# Shaping an antibody against a DUF2255 protein

Our target is a DUF2255 family protein from unclassified Chloroflexota: MPTPESDAFPHLLVTRMDVAKEVDIETKSPDGKVHRVTIWIVVVEGAPYVRSVRGTRGRWYREITARKEGALHVGSRKVPVRPTKVRAPELIDEVSAALWRKYPKSSSLFSMLRYVTLDTTLRLDPA

We begin with this antibody Fv, numbered sequentially along each chain: VH: QVQLVQSGAEVKKPGASVKVSCKASGYTFTDGSMHWVRQAPGQRLEWMGWILLSDGKTRYSQKFQDRVTITRDTSTTTAYMELSSLRSEDTAVYYCALEYNTEDGQRKSIWGQGTMVTVSS VL: DIVMTQSPDSLAVSLGERATINCKSSQSKLKASELPFLFAWYQQKPGQPPNLLIYWASTRASGVPDRFSGSGSGTDFTLTISSLQAEDVAVYYCHQRDKSPATFGGGTKVEIK

Backbone model:
């Protein structure tokens, strides 16, 4: 019986995302230039979520949502990802709660909880 | 302008199933979530589960996990809750509730009118 | 399941006076229950479905008058109606979504004295 295509990351990789303080996200501009920036990541119900601290003006956010593809660097691994915008209020709130729990002493936390950043919440799935 | 209209009242015998519909108008089933909540006469509200309208993923209360199925049909903008193996204690008003954020960031919670389900022998 | 305990069960208040409703969570894991993002208040008027009043513990939902305010954190939350109006006669429910399943309090019936 063939293995169905996975819509979830392997459990070990999700665990690494959960314990990592930060990860890098790799995106491409329309002209193909590659950008890599360090971002926060949280795991909710077995899936990784990210949010742009700069809201919709964040370059990595604009690039990944326009191209619908990018990569995470988790330790030494480059992990292809595709983004899905999170619009359901209860999921946005769950991501905010996860950010609060994971980064309680960071000066950037409240920027990630502002109304203008909430709409940039993305779930990342295997590419 | 968003409204939720539920199917009409139902009378069922123990052991039967009921399927309640919840049709949305003025809202596209592309984001947001639909909750199902019931209220037995004189009792508190009881959350049963929800469905993500974008992809159909569900989360159920463990109390109802074995008996409830929540679905949605994006083409008709209708959500459904089916409860099987009905008992007399399932007699309640069943509500659907849509939660979403407006473009200016205000949260709205829109509830259907409720569907009375009576389970009696 | 997380039990949400409301007090009082019922409350009679004169028009224009303050009504105060308390809600306690049974959750023992304080960091999870300290987050306001997963706590809400609902109003249910007689014969009507519930209506969202407050989310994130203290943020008023769209169209809710400013006489309604919410506060609290951890396991203790409060809903205040600063000047009770006739249309505020209802049952008020607290609600948590921090731990599945989401649960409601037992309700507090508010009446005109």
């Amino acid at each position: 019986m063939p293995t169905p295509e996975s819509d979830a990351f392997p459990h070990l990789l999700v665990t690494r995302m959960d314990v990592a303080k930060e990860v890098d996200i790799e995106t491409k501009s329309p002209d193909g230039k590659v950008h890599r920036v360090t971002i926060w990541i949280v795991v909710v119900e077995g899936a990784p979520y990210v949010r742009s601290v700069r809201g919709t003006r964040g370059r990595w956010y604009r690039e990944i949502t326009a191209r619908k593809e990018g990569a995470l660097h988790v330790g030494s691994r480059k992990v292809p990802v595709r983004p899905t915008k999170v619009r359901a209020p209860e999921l946005i709130d769950e991501v905010s709660a996860a950010l609060w729990r994971k980064y309680p002493k960071s000066s950037s936390l409240f920027s990630m909880l502002r109304y203008v950043t909430l709409d940039t919440t993305l779930r990342l799935d295997p590419a | 302008q968003v409204q939720l209209v539920q199917s009409g009242a139902e009378v069922k015998k123990p052991g039967a199933s009921v399927k309640v519909s919840c049709k949305a108008s003025g809202y596209t089933f592309t984001d947001g979530s639909m909750h199902w909540v019931r209220q037995a006469p004189g009792q508190r509200l009881e959350w049963m589960g929800w469905i993500l309208l974008s992809d159909g993923k569900t989360r159920y209360s463990q109390k109802f996990q074995d008996r409830v199925t929540i679905t949605r049909d994006t083409s008709t903008t209708t959500a459904y809750m089916e409860l099987s193996s009905l008992r007399s204690e399932d007699t309640a008003v069943y509500y659907c509730a849509l939660e979403y954020n407006t473009e200016d960031g205000q949260r709205k919670s829109i509830w259907g009118q409720g569907t009375m389900v009576t389970v009696s022998s | 399941d997380i039990v949400m305990t409301q007090s009082p069960d019922s409350l009679a208040v004169s028009l224009g006076e303050r009504a105060t409703i308390n809600c306690k969570s049974s959750q023992s894991k304080l960091k999870a229950s300290e987050l306001p993002f997963l706590f809400a208040w609902y109003q249910q008027k007689p014969g009507q479905p519930p209506n969202l009043l407050i989310y994130w513990a203290s943020t008023r939902a769209s169209g809710v008058p400013d006489r309604f305010s919410g506060s609290g954190s951890g396991t203790d939350f409060t809903l205040t109606i600063s000047s009770l109006q006739a249309e505020d006669v209802a049952v008020y429910y607290c609600h948590q979504r921090d731990k599945s399943p989401a649960t409601f309090g037992g309700g507090t019936k508010v009446e005109i004295k």

The site centres on a target helix bearing acidic E90, D93 and E94 alongside nonpolar P89, L91, A97 and W100. Around it lie the target's R87, R101, Y115 and R123. Every structure and effect here is a computed prediction, unconfirmed by experiment. We compare each mutant with the best design so far, and only improvements carry forward.

## 1. Light-chain F37W

Light-chain F37 rests against target S96, W100 and L113. Enlarging it to tryptophan is predicted to destabilize the complex severely. No reliable binding arrangement emerges, perhaps because the larger ring does not fit.

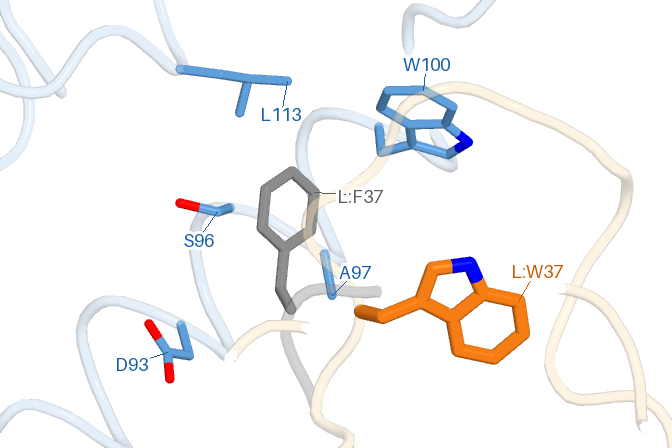
Light-chain F37W is overlaid on the earlier pose near target S96, W100 and L113, with the old side chain gray, the new orange and the target blue. Throughout, dashed lines are the polar contacts of just the one model drawn; the description keeps to bonds found in a majority of the models.

## 2. Heavy-chain R107K

Heavy-chain R107 touches target P89 and forms a salt bridge with D93. With lysine, the predicted effect is strongly negative, and the antibody's placement becomes uncertain. Since the charge is unchanged, arginine's reach and broad hydrogen-bonding tip probably matter.

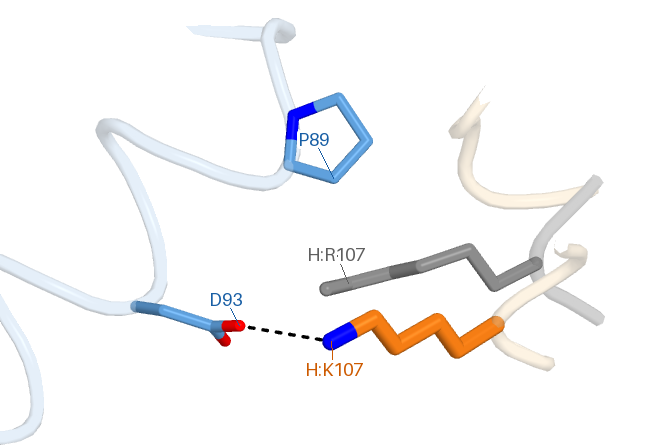
Heavy-chain R107K appears with target P89 and D93.

## 3. Heavy-chain D55Q, Y100L and E103H

On the heavy chain, D55 pairs with target R123, Y100 grazes target P89, and E103 makes a backbone hydrogen bond to target Y115. Replacing all three leaves the prediction essentially unchanged, so we keep none.

Heavy-chain Q55 hydrogen-bonds to target R123, while heavy-chain H103 holds no lasting contact. A new bridge from heavy-chain R59 to target E45 may offset the losses.

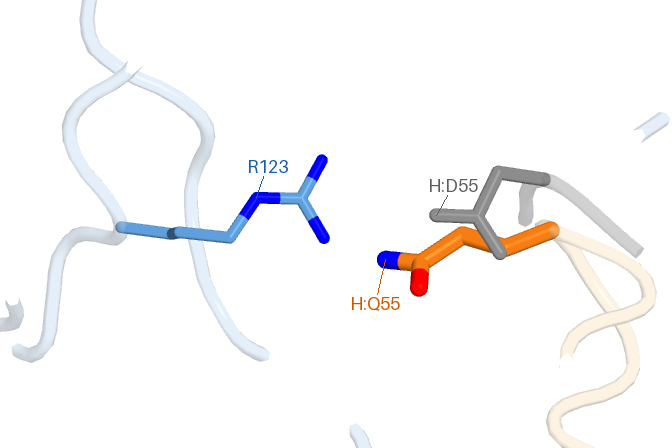
Heavy-chain D55Q is shown beside target R123.

## 4. Light-chain L38Y

Light-chain L38 lies against target D93, E94 and A97. The tyrosine mutant is inferior by the score. Of those partners it retains only A97, and heavy-chain E103 loses its bond to target Y115. In these surroundings, the ring may sit awkwardly on the helix.

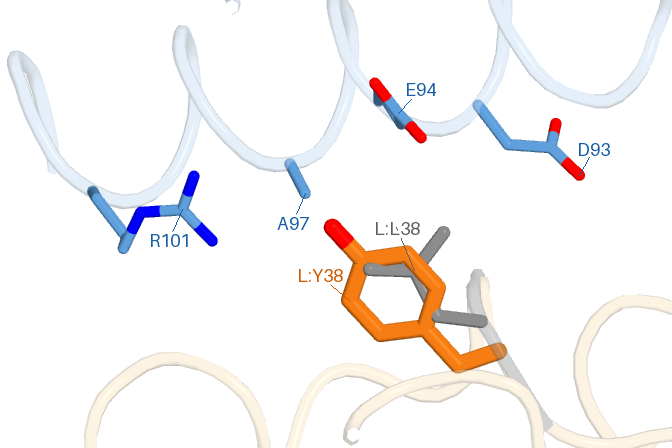
Light-chain L38Y appears with target D93, E94, A97 and R101.

## 5. Heavy-chain W50N and R107N, light-chain W56H

Heavy-chain W50 brushes target E90 and L91, and heavy-chain R107 bridges to target D93. Light-chain W56 hydrogen-bonds to that aspartate and touches target L118. Together, the mutations are predicted to destabilize the complex.

Heavy-chain N50 bonds to target E90 and light-chain H56 to target D93, but the salt bridge and L118 packing disappear. Small polar groups apparently cannot compensate.

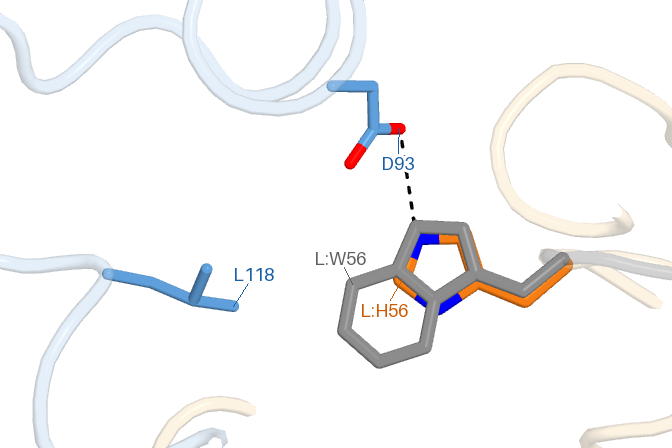
Light-chain W56H is drawn with target D93 and L118.

## 6. Heavy-chain N101L

Now take heavy-chain N101, which sits against target P89. Leucine is predicted to stabilize the complex, and we carry it forward.

It keeps that contact and adds packing and a backbone hydrogen bond with target R87. Heavy-chain R107 also bonds to the target's P89 backbone. A nonpolar side chain plausibly settles the loop between the proline ring and arginine's hydrocarbon stem.

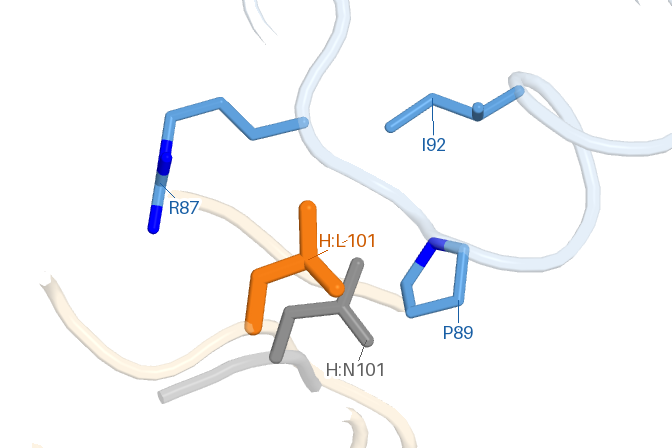
Heavy-chain N101L appears with target R87, P89 and I92.

## 7. Heavy-chain S54Y, light-chain E34D and R97Q

Heavy-chain S54 has no regular partner, and light-chain E34 skims target W100. Light-chain R97 touches target E90 and bridges to D93. This mutant is far inferior by the score, with no dependable placement. Losing a positive charge beside the acidic helix is a plausible cause, though nothing isolates it.

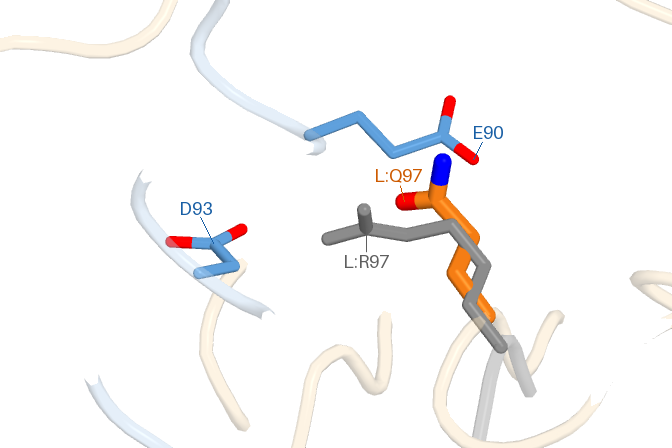
Light-chain R97Q is overlaid on the earlier pose beside target E90 and D93.

## 8. Light-chain K99Y

Light-chain K99 makes no sustained target contact. Tyrosine here has a negative predicted effect. It finds no partner either, yet light-chain D98 loses its bridge to target R101, and heavy-chain R107 its bond to target P89. The effect seems indirect.

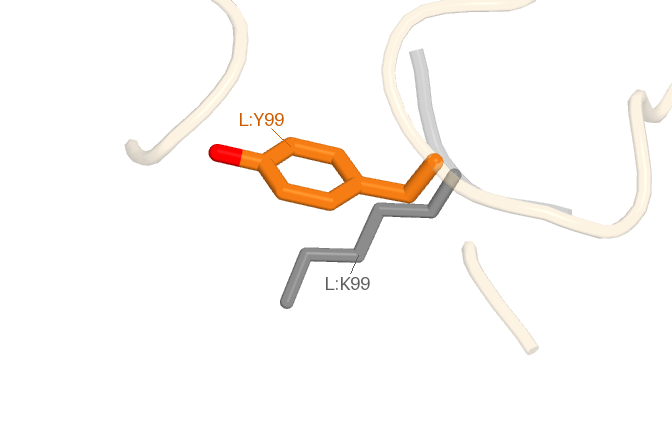
Light-chain K99Y is shown with the old binder overlaid on the new pose and no target residue nearby.

## 9. Heavy-chain L52Y and E99P, light-chain A102S

Heavy-chain L52 grazes target A88 and L91, heavy-chain E99 faces the like charge of target E90, and light-chain A102 lacks a steady contact. The combination is predicted to destabilize the complex.

Heavy-chain Y52 and P99 meet target A88 and E90, respectively, but heavy-chain R107 loses its bond to target P89. Proline may distort the loop enough to outweigh removing the repulsion.

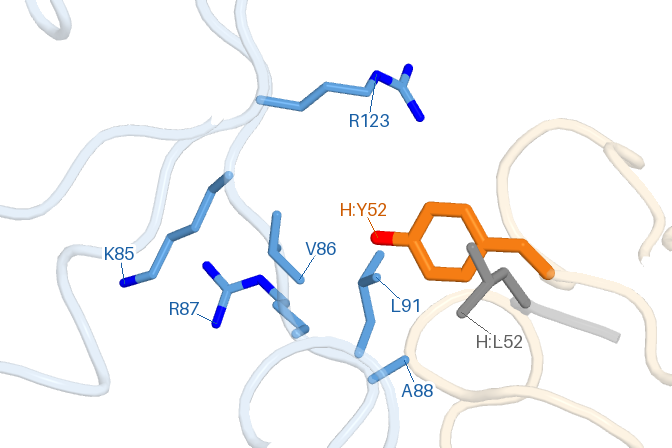
Heavy-chain L52Y appears among target R87, A88, L91 and R123.

## 10. Heavy-chain L52N, L101W and G105S

Heavy-chain L52 skims target A88 and L91, heavy-chain L101 holds target R87 and P89, and heavy-chain G105 brushes target Y115. The predicted effect is neutral, so the best design so far stands.

Heavy-chain N52 remains marginal and W101 lets go of target R87, while heavy-chain S105 meets target Y115 and light-chain S33 engages target W100. Gains and losses seem to cancel.

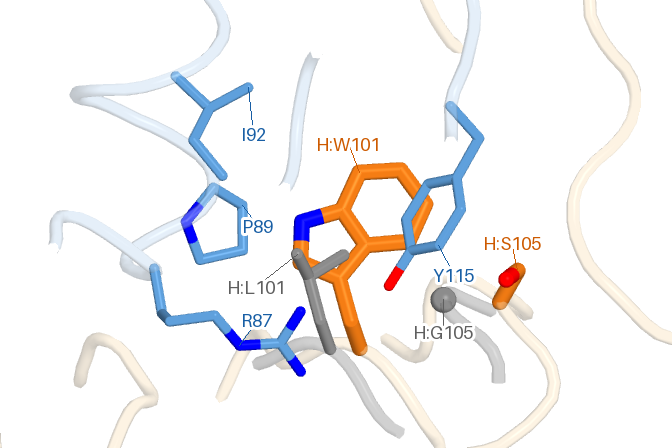
Heavy-chain L101W and G105S appear with target R87, P89, I92 and Y115.

## 11. Heavy-chain Y100I, light-chain L38T and F39L

Heavy-chain Y100 grazes target P89, light-chain L38 covers target D93 and A97, and light-chain F39 has no regular partner. By the score, this mutant is inferior.

Heavy-chain I100 reaches target R87, but neither new light-chain residue keeps a contact. Threonine may be too short to reach the helix.

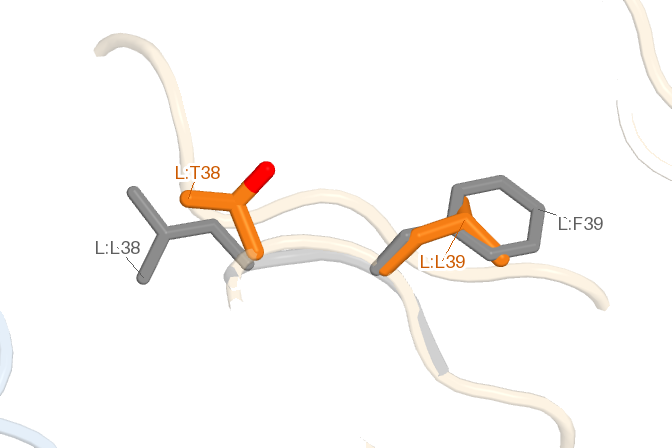
Light-chain L38T and F39L are shown with the old binder overlaid on the new pose and no target residue nearby.

## 12. Heavy-chain E99S and Y100I, light-chain L38Y

Recall that heavy-chain E99 faces target E90, heavy-chain Y100 skims target P89, and light-chain L38 touches target D93 and A97. The predicted effect is positive, and all three mutations stay.

Heavy-chain S99 hydrogen-bonds to target E90, heavy-chain I100 remains peripheral, and light-chain Y38 keeps both partners. Turning repulsion into a hydrogen bond is an attractive explanation, since light-chain L38Y alone was unfavorable, but the credit belongs to the set.

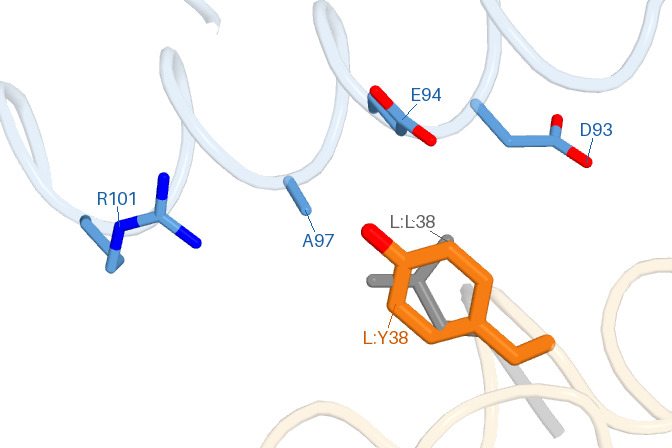
Light-chain L38Y is drawn beside target D93, E94, A97 and R101.

## 13. Heavy-chain R59N and S99W, light-chain R97K

Heavy-chain R59 bridges to target E45 and E94, heavy-chain S99 bonds to target E90, and light-chain R97 pairs with target D93. Replacing them is predicted to destabilize the complex greatly.

Heavy-chain W99 presses against target P89 and E90 without the hydrogen bond, while heavy-chain N59 and light-chain K97 scarcely reach the target. Stripping partners from the acidic patch probably explains the drop.

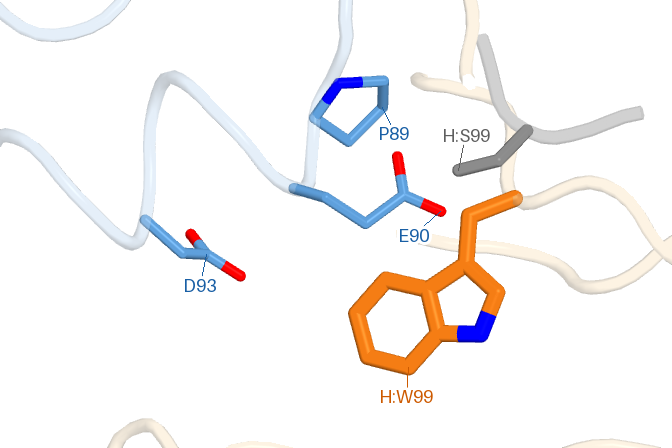
Heavy-chain S99W appears with target P89, E90 and D93.

## 14. Heavy-chain D31T and L52I, light-chain Y38R

Heavy-chain D31 pairs with target R87, heavy-chain L52 brushes target A88 and L91, and light-chain Y38 rests on target D93 and A97. Here the predicted effect is negative.

Heavy-chain I52 meets target A88, but heavy-chain T31 loses the salt bridge and light-chain R38 approaches the target's positive R101. Both charge changes plausibly hurt.

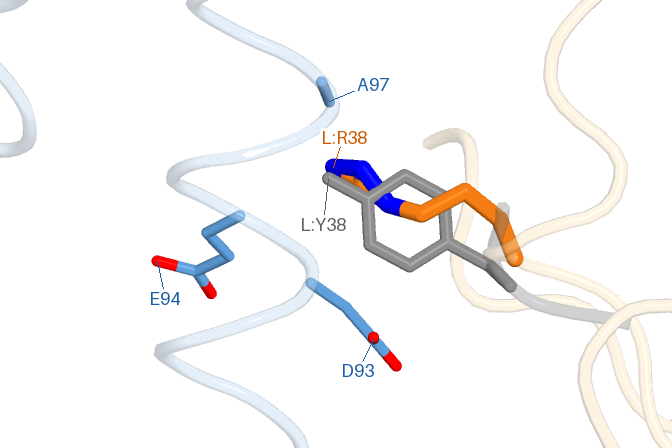
Light-chain Y38R is shown with target D93, E94 and A97.

## 15. Heavy-chain S54Y, light-chain E34D and T59I

Heavy-chain S54 and light-chain T59 lack steady partners, while light-chain E34 now touches target W100 and bridges to R101. This mutant is superior by the score, and we keep it.

Heavy-chain Y54 hydrogen-bonds to target R82 and D125 and lies against T84 and R123. Light-chain I59 meets target Y115, while light-chain D34 only grazes target F110. The wider footprint probably outweighs the lost bridge. Two of these mutations also occur in mutant 7, which strengthens our suspicion of light-chain R97Q.

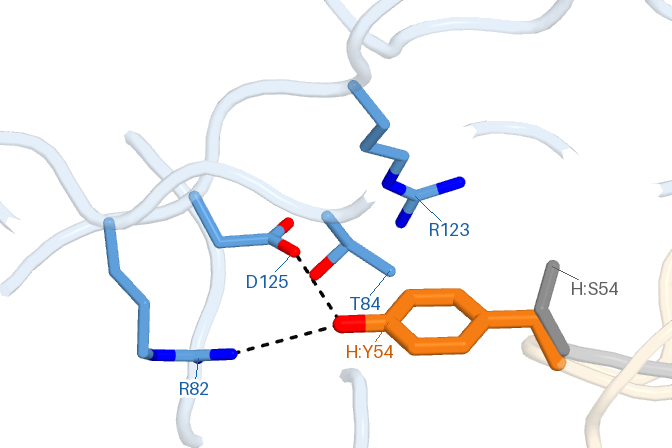
Heavy-chain S54Y appears with target R82, T84, R123 and D125, the old binder overlaid on the new pose.

## The resulting design

Mutant 15 is the overall best, far superior to the start by the score: VH: QVQLVQSGAEVKKPGASVKVSCKASGYTFTDGSMHWVRQAPGQRLEWMGWILLYDGKTRYSQKFQDRVTITRDTSTTTAYMELSSLRSEDTAVYYCALSILTEDGQRKSIWGQGTMVTVSS VL: DIVMTQSPDSLAVSLGERATINCKSSQSKLKASDLPFYFAWYQQKPGQPPNLLIYWASIRASGVPDRFSGSGSGTDFTLTISSLQAEDVAVYYCHQRDKSPATFGGGTKVEIK

It carries heavy-chain S54Y, E99S, Y100I and N101L, plus light-chain E34D, L38Y and T59I.

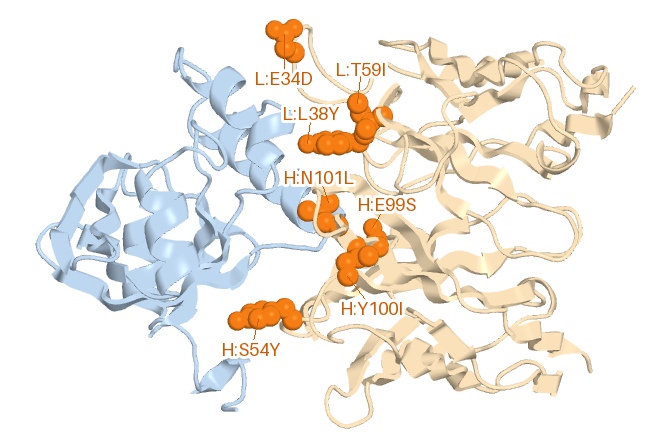
The whole final complex shows the target in pale blue, the binder in pale orange and the mutated side chains as orange spheres.

So what does this target want? The predictions favor positive charges and hydrogen-bond donors along its acidic helix. Arginines at heavy-chain 107 and light-chain 97 join light-chain W56 around target D93, and heavy-chain R59 pairs with target E94. Heavy-chain S33, H35 and S99 give target E90 polar partners.

Around that core, they favor leucine at heavy-chain 101 against target R87 and P89, an acid at heavy-chain 31, and a sizeable uncharged residue at light-chain 38. Tyrosine at heavy-chain 54 and isoleucine at light-chain 59 appear to extend the edges, though neither is tested alone.

The predictions argue against replacing the central arginines, even with lysine, enlarging light-chain F37 to tryptophan, or placing like charges beside target E90 or R101.